A methionine partway along one helix lay at the heart of the site, with more nonpolar side chains on one side and a glutamine and an asparagine on the next turns. It belonged to the target, an Entotheonella protein containing an extradiol ring-cleavage dioxygenase LigAB LigA subunit domain. The binder was a nanobody. All structures and binding effects here were computed, not measured.

Target sequence: MKETTPNALTEADILDHVISPHRPGLPPEFARNILDLRFDQTALKRMNDLAEKNRADTLSASERAEMEKYMRVGQFLNLLQAKARVSLHEPSAPL

Starting nanobody: QVQLQESGGGLVQPGGSLRLSCAASGRSLRFYSMSWFRQAPGKEREFVAVAFALSGTTFYADSVQGRFTVSRDDAKNTVYLQMNSLKPEDTAVYYCAIALFFYPGDSIDYWGQGTQVTVSA

Here is the predicted structure of the unmutated complex.
Amino acid sequence: MKETTPNALTEADILDHVISPHRPGLPPEFARNILDLRFDQTALKRMNDLAEKNRADTLSASERAEMEKYMRVGQFLNLLQAKARVSLHEPSAPL
Amino acid sequence: QVQLQESGGGLVQPGGSLRLSCAASGRSLRFYSMSWFRQAPGKEREFVAVAFALSGTTFYADSVQGRFTVSRDDAKNTVYLQMNSLKPEDTAVYYCAIALFFYPGDSIDYWGQGTQVTVSA
Repeated sequence: MKETTPNALTEADILDHVISPHRPGLPPEFARNILDLRFDQTALKRMNDLAEKNRADTLSASERAEMEKYMRVGQFLNLLQAKARVSLHEPSAPL
Repeated sequence: QVQLQESGGGLVQPGGSLRLSCAASGRSLRFYSMSWFRQAPGKEREFVAVAFALSGTTFYADSVQGRFTVSRDDAKNTVYLQMNSLKPEDTAVYYCAIALFFYPGDSIDYWGQGTQVTVSA
């Protein structure tokens, strides 16, 4: 079995060490506010457009870089909301 | 088009182990978060584990934390689920699933066919 090594430290990797997503500790009101965070409609429309281009194999280099930024922010949001769910004694599942 | 095929399911006794694999065809999964879900009879499908794209960060449902390990091999276009210390409650059809963004409120881009895991004495 060949190991695949991540190439670069990302913001999500750093935030995992800050957030501790499996450990509770957020005040309940704050945790509920965190669970309401979403990409807004402008971001969602752009993300959908990038996804379509990815499926069609028509992404430019700059669009690929843009897509990766949305991916990293989404990963961060998942970690943050996992901690919020655990802090509310709920299942930590992201979807 | 992407097609996902799970394998490695089967019958195992409590406390046993299984390793599930999910291979993709059609295109590289390097930019997709690769995940596992499961559905027991009469229950809703539930999240099990994810290996995020790019970072490789893993995350697990509370019910499997410490017992299951998800991993990915981008060169082979494959995601794995190592399941240890299996319990009867783990009995379900296991699906691999991939999503480009894998964020709250998003949907899964592609689902696999599912593989049965049965844990019983």

Numbering ran sequentially along each chain, not by an antibody scheme. Each mutant was made from the best nanobody so far, called the reference, and compared with it.

## Mutant 1: position 102

Phenylalanine 102 to glutamine changed a CDR3 residue that lay against target Pro94 and Leu95 and hydrogen-bonded through its backbone to target Asn78. The mutation was predicted to be strongly unfavorable for binding. No reliable pose emerged, but a polar amide probably made a poor substitute for a ring beside two nonpolar residues.

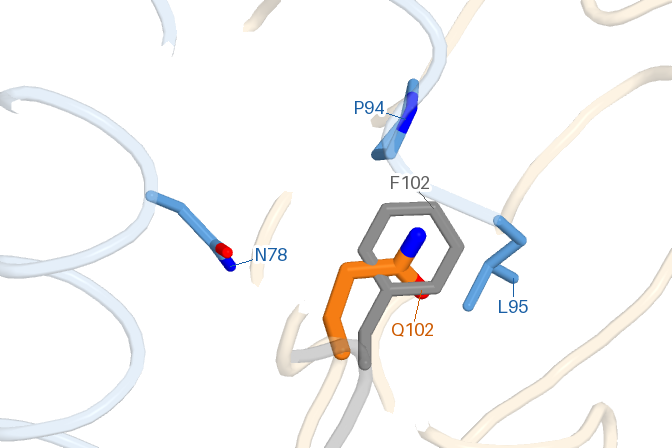
Phenylalanine 102 to glutamine, with the old side chain gray, the new one orange, and target Asn78, Pro94 and Leu95 blue. These views use one predicted model apiece and draw its polar contacts as dashes; the description keeps to bonds found in a majority of the models.

## Mutant 2: positions 54 and 102

Leucine 54 to glycine removed a CDR2 side chain resting on target Glu68 and Met71, while phenylalanine 102 to proline replaced the ring beside target Pro94. I'd call the pair a predicted loser for binding. The complex could not be modelled with confidence, and lost packing at either position could have been responsible.

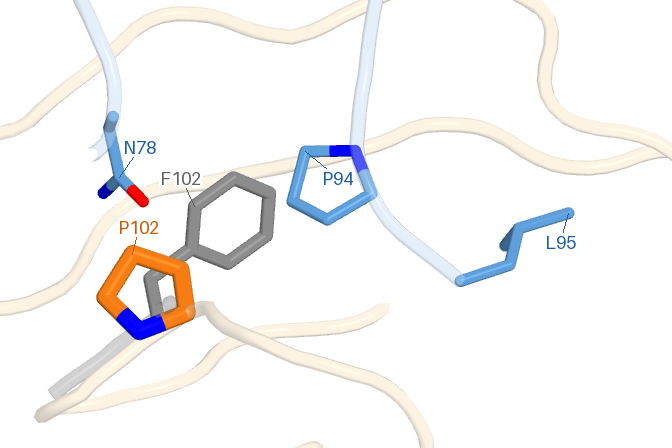
Phenylalanine 102 to proline, with target Asn78, Pro94 and Leu95.

## Mutant 3: positions 27 and 55

Arginine 27 to lysine in CDR1 came with serine 55 to asparagine in CDR2. The arginine had hydrogen-bonded to the backbone of target Asn54 and Arg55, and the serine to target Gln75. The computed result was weaker binding, with no trustworthy pose. Even conservative swaps alter a side chain's reach, which may have disturbed these bonds.

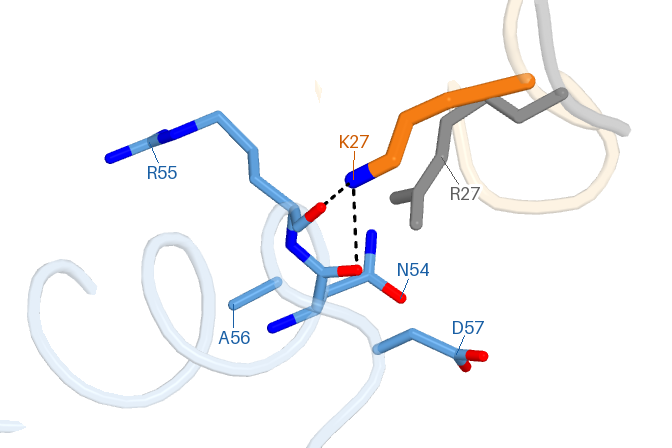
Arginine 27 to lysine, with target Asn54, Arg55 and Asp57.

## Mutant 4: position 54

Leucine 54 to asparagine put a polar group of similar size where the leucine had met target Glu68 and Met71. In this binder, it was predicted to impair binding. Its placement was uncertain, but the result suggested that this patch preferred a hydrocarbon partner.

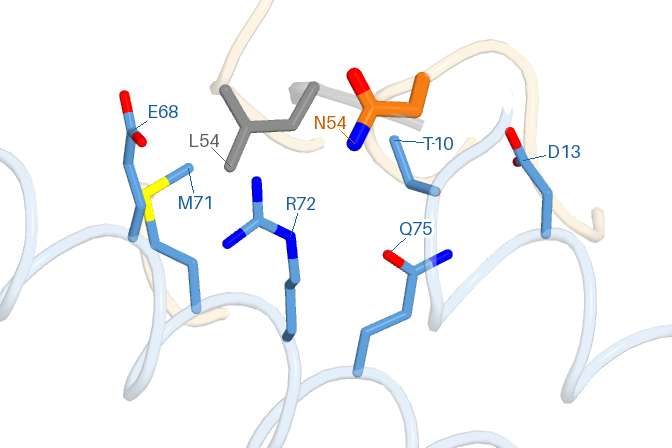
Leucine 54 to asparagine, with target Glu68, Met71 and Arg72.

## Mutant 5: position 106

Aspartate 106 to serine removed a CDR3 charge that only grazed target Leu95. It was predicted to be neutral for binding and was not kept. The serine brushed target Leu44, Met47 and Asn48, and binder Phe102 lost contact with target Pro94. Position 106 seemed too peripheral to matter much.

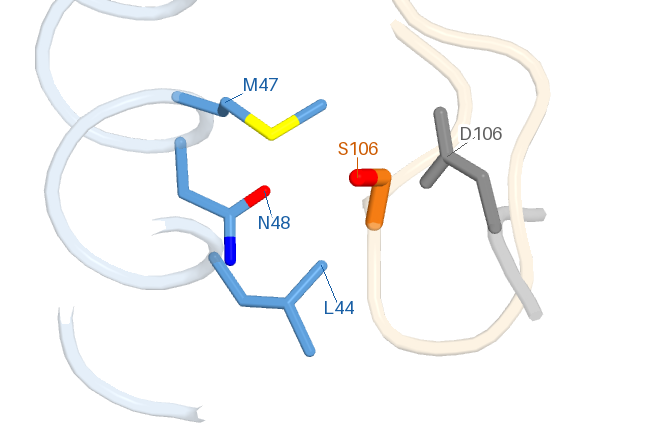
Aspartate 106 to serine, with target Leu44, Met47 and Asn48.

## Mutant 6: positions 55 and 105

Serine 55 to proline replaced a hydrogen-bond partner of target Gln75, and glycine 105 to threonine enlarged a residue just within reach of target Leu95. I'd expect this pair to be a loser for binding. No dependable pose was found. Both mutations restricted the backbone, so either might have distorted its loop.

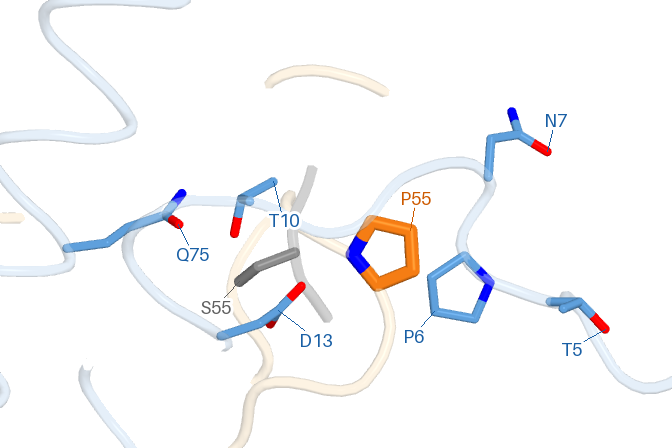
Serine 55 to proline, laid onto the earlier design's pose, with target Thr10, Asp13 and Gln75.

## Mutant 7: position 52

Phenylalanine 52 to tyrosine added a hydroxyl to a CDR2 ring lying against target Gln75 and Asn78. Binding was computed to be tighter, and this mutant became the reference. The ring stayed on Gln75 and now hydrogen-bonded to Asn78. Tyrosine probably suited this polar stretch of helix because it offered an amide a partner without giving up the ring.

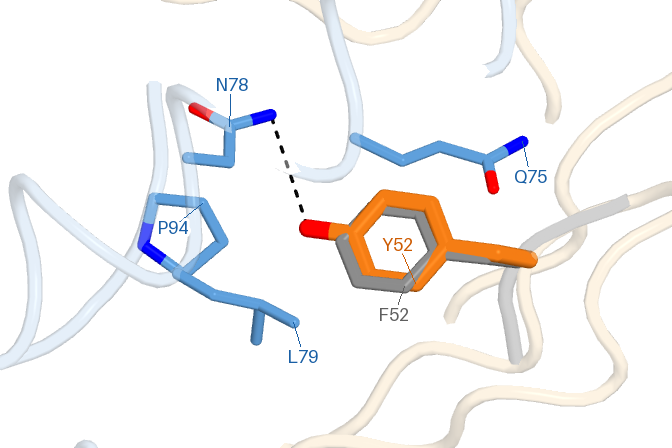
Phenylalanine 52 to tyrosine, with target Gln75 and Asn78.

## Mutant 8: position 105

Glycine 105 to alanine added a methyl group where the binder skimmed target Leu95. It had no clear effect on predicted binding and was set aside. The alanine scarcely reached target Pro94, and binder Pro104 lost contact with target Asn78. The methyl apparently found little to hold.

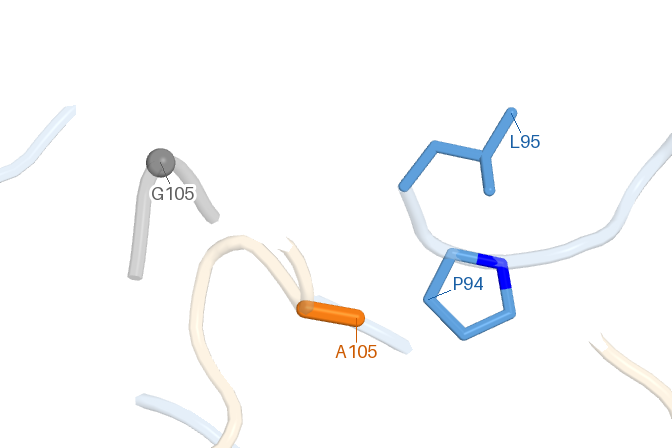
Glycine 105 to alanine, with the old binder laid onto the new pose beside target Pro94 and Leu95.

## Mutant 9: positions 31 and 57

Phenylalanine 31 to alanine removed a CDR1 ring from target Arg64 and Met67, while threonine 57 to tyrosine enlarged a CDR2 residue touching target Ala12 and Leu79. The pair was predicted to be favorable for binding, and both were carried forward. Ala31 made only glancing contacts, but Tyr57 kept the threonine's partners and added packing and a hydrogen bond with target Asp16. The tyrosine's reach was a plausible cause, though this mutant alone could not separate the two mutations.

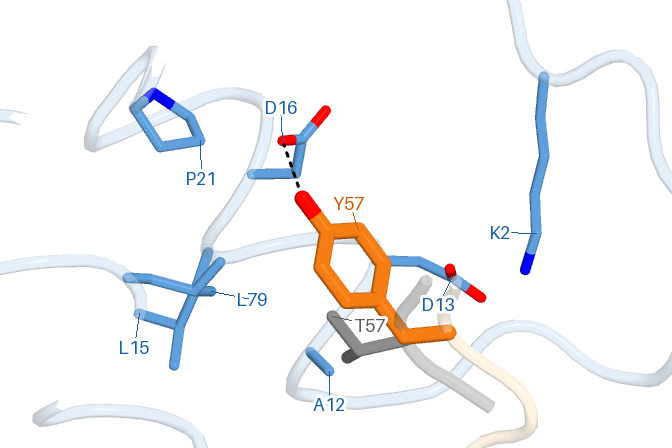
Threonine 57 to tyrosine, with target Ala12, Asp16 and Leu79.

## Mutant 10: positions 57 and 102

Tyrosine 57 to threonine took away the ring on target Asp16, and phenylalanine 102 to proline the ring on target Pro94 and Leu95. I'd call this a heavy loser for predicted binding. No convincing pose remained. Besides being smaller, proline lacks a backbone NH and might have upset the bond to target Asn78.

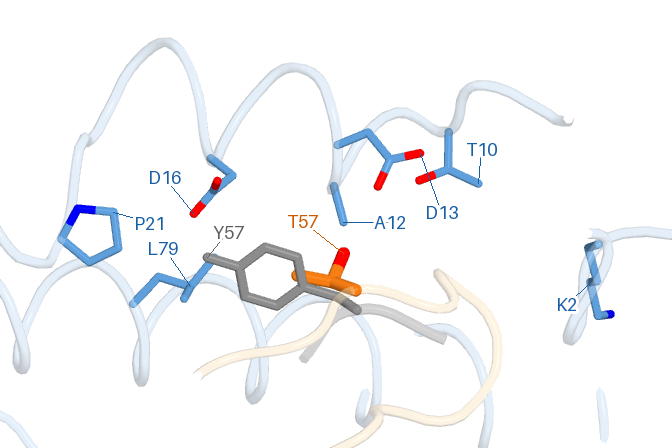
Tyrosine 57 to threonine, with target Ala12, Asp16 and Leu79.

## Mutant 11: positions 103 and 104

Tyrosine 103 to methionine and proline 104 to leucine altered neighbors in CDR3. The tyrosine had touched target Phe39, Leu44 and Met47, and the proline target Leu77, Asn78 and Gln81. Computation gave much weaker binding. Met103 moved to target Gly74, Leu77 and Asn78, Leu104 found no lasting partner, and binder Phe59, Asp62 and Phe102 each lost a contact with the target's tail. The original pair may have held the loop in shape.

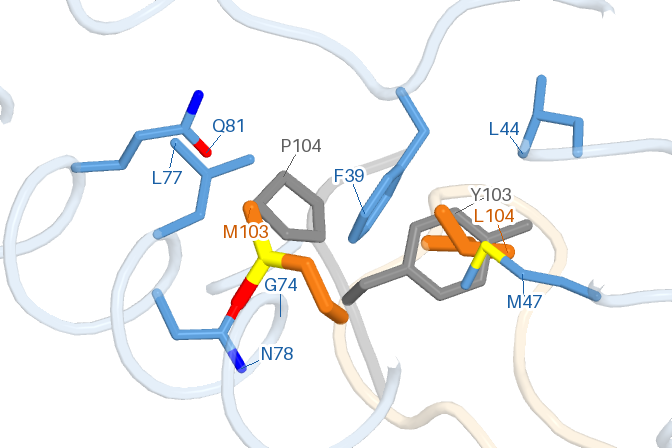
Tyrosine 103 to methionine and proline 104 to leucine, with target Phe39, Leu44, Met47 and Leu77.

## Mutant 12: positions 57 and 101

Tyrosine 57 to aspartate replaced the partner of target Asp16, and phenylalanine 101 to tryptophan enlarged a ring among target Met47, Met67, Tyr70 and Met71. Together they impaired modelled binding. Trp101 kept those contacts and added target Leu50, though binder Leu54 and Leu100 each lost one. Asp57 hydrogen-bonded to target Thr10 and no longer engaged Asp16, whose like charge may have repelled it.

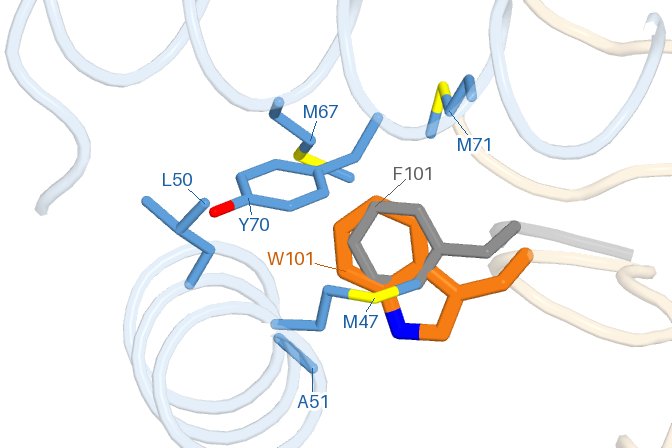
Phenylalanine 101 to tryptophan, with target Met47, Leu50, Met67, Tyr70 and Met71.

## Mutant 13: positions 57 and 105

Tyrosine 57 to threonine shortened the residue on target Ala12, Asp16 and Leu79, while glycine 105 to proline stiffened a position grazing target Arg38. The combination was predicted to be unfavorable for binding. Thr57 only brushed target Thr10, Pro105 held no stable contact, and binder Tyr103 slid from target Leu44 and Met47 to Gly74 and Leu77. Both loops may have contributed.

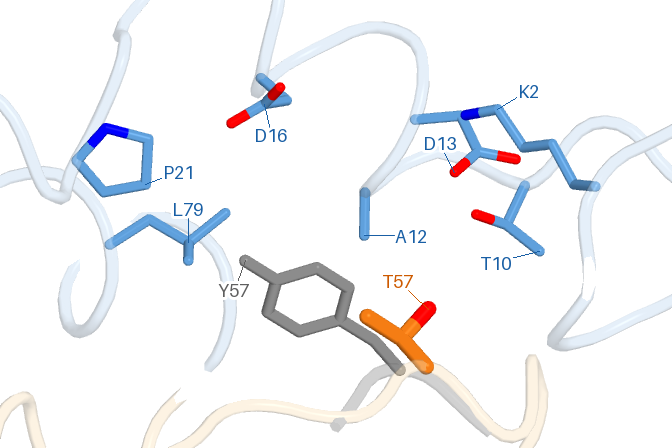
Tyrosine 57 to threonine, with target Thr10, Ala12 and Asp16.

## Mutant 14: positions 55 and 101

Serine 55 to arginine lengthened a residue beside target Thr10 and Gln75, and phenylalanine 101 to tyrosine added a hydroxyl among the target's methionines. I'd call these a major predicted loser for binding. Without a credible pose, I could only suspect crowding by the arginine or the cost of burying a hydroxyl in a greasy pocket.

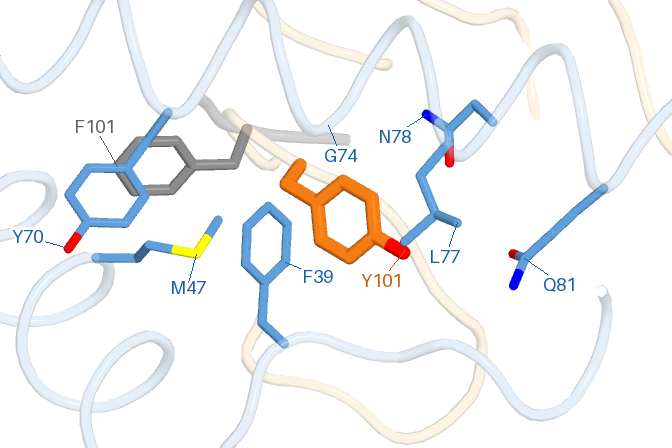
Phenylalanine 101 to tyrosine, with target Phe39, Met47 and Tyr70.

## Mutant 15: position 57

Tyrosine 57 to asparagine swapped the ring on target Ala12, Asp16 and Leu79 for a short amide. Computed binding was weaker. Asn57 made only faint contact with target Ala12 and Asp13, suggesting that hydrogen-bonding ability was of little use without the ring's length and surface.

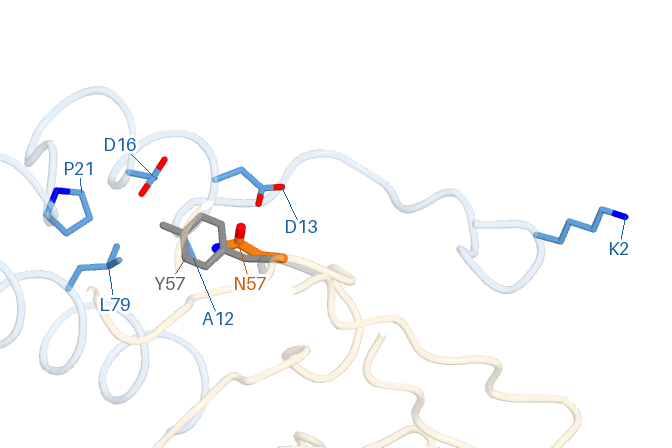
Tyrosine 57 to asparagine, with target Ala12, Asp13 and Asp16.

## Mutant 16: positions 52 and 54

Tyrosine 52 to phenylalanine removed the hydroxyl near target Asn78, and leucine 54 to glycine the side chain on target Glu68 and Met71. Introduced together, they severely impaired predicted binding. The nanobody shifted: Phe52 touched Asn78 without a hydrogen bond, Gly54 hardly met the target, and even distant binder Arg27 let go of target Arg55. The two original residues probably helped set the binder's orientation.

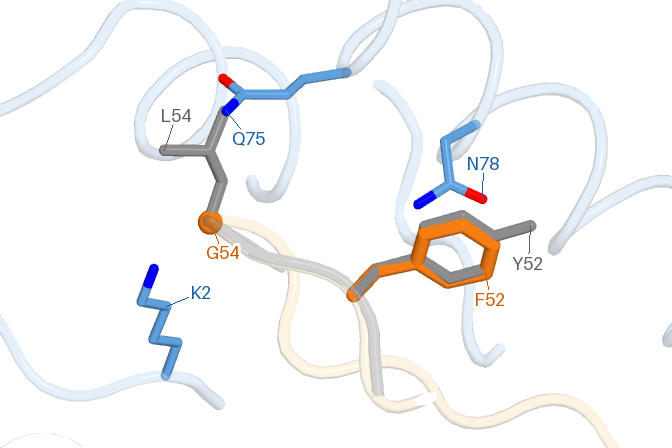
Leucine 54 to glycine and tyrosine 52 to phenylalanine, with the old binder laid onto the new pose beside target Gln75 and Asn78.

## Mutant 17: positions 31 and 100

Alanine 31 to tyrosine enlarged a residue that just reached target Met67 and Met71, while leucine 100 to valine trimmed one touching target Ala51, Asn54 and Met67. The pair was predicted to be favorable for binding and became the reference. Tyr31 lay across target Arg64, Met67, Glu68 and Met71 and hydrogen-bonded to Glu68, while Val100 sat on both methionines. Binder Tyr57 also gained target Leu15 and Pro21, although a few contacts elsewhere were lost. Fuller coverage of the helix was a likely reason, but neither mutation was tested alone.

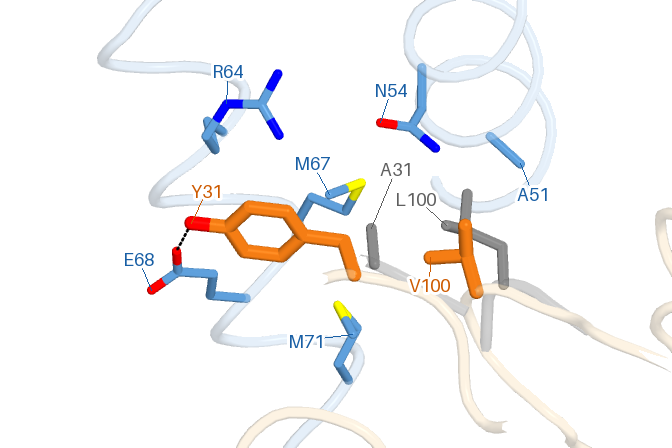
Leucine 100 to valine and alanine 31 to tyrosine, with target Arg64, Met67, Glu68 and Met71.

## Mutant 18: positions 54 and 59

Leucine 54 to phenylalanine changed the residue on target Glu68, Met71 and Arg72. Phenylalanine 59 to histidine changed a CDR2 ring spanning target Pro21, His22, Ala82, Ser92 and Pro94. The computed outcome was far weaker binding. Phe54 lost Arg72, and His59 retained only Pro94 and a hydrogen bond to Ser92. One polar bond probably could not replace such broad packing, though the bulkier Phe54 may have shared the blame.

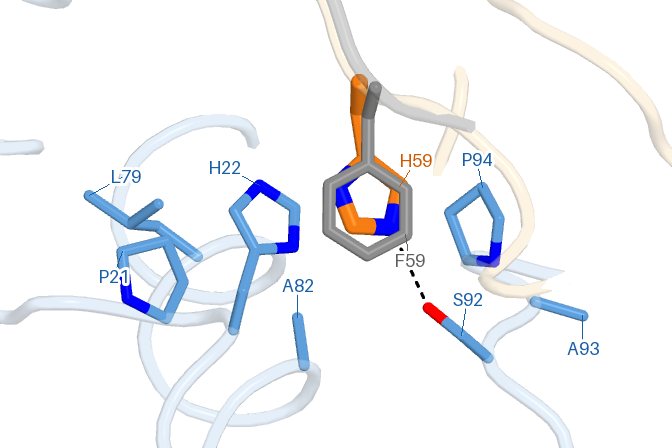
Phenylalanine 59 to histidine, with target Pro21, His22, Ala82, Ser92 and Pro94.

## Mutant 19: position 57

Tyrosine 57 to threonine, this time alone, replaced the ring touching target Ala12, Leu15, Asp16, Pro21 and Leu79. It was predicted to impair binding. Thr57 kept only Ala12 and Leu79. This isolated the tyrosine's benefit, which likely came from wider packing and the bond to Asp16.

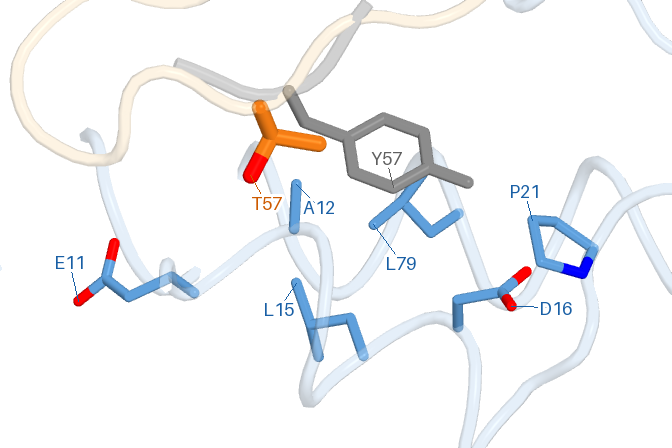
Tyrosine 57 to threonine, with target Ala12, Leu15, Asp16, Pro21 and Leu79.

## What the predictions favored

The best design was mutant 17, which carried phenylalanine 31 to tyrosine (by way of alanine), phenylalanine 52 to tyrosine, threonine 57 to tyrosine and leucine 100 to valine. It was predicted to bind far better than the starting nanobody, with moderate confidence in its modelled interface.

Final sequence: QVQLQESGGGLVQPGGSLRLSCAASGRSLRYYSMSWFRQAPGKEREFVAVAYALSGYTFYADSVQGRFTVSRDDAKNTVYLQMNSLKPEDTAVYYCAIAVFFYPGDSIDYWGQGTQVTVSA

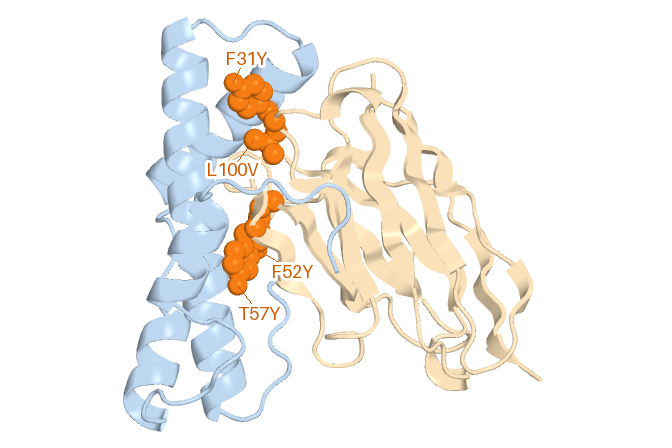
The whole final complex, with the target pale blue, the binder pale orange and the side chains that differ from the start as orange spheres.

The predictions favored tyrosines where a ring could lie on a helix and also reach a polar partner: binder Tyr52 with target Asn78, Tyr57 with target Asp16 and, less certainly, Tyr31 with target Glu68. Around target Met71, they favored the binder's nonpolar Leu54, Val100 and Phe101. Binder Phe59 and Phe102 covered the target's tail around Pro94, while paired mutations suggested keeping Arg27, a small Ser55, Tyr103 and Pro104.

Modest changes at binder positions 105 and 106 made little predicted difference. The changes to avoid were short polar residues at 57, amides in place of the nonpolar side chains at 54 and 102 and, on the evidence of double mutants only, glycine at 54 or new prolines in the contacting loops.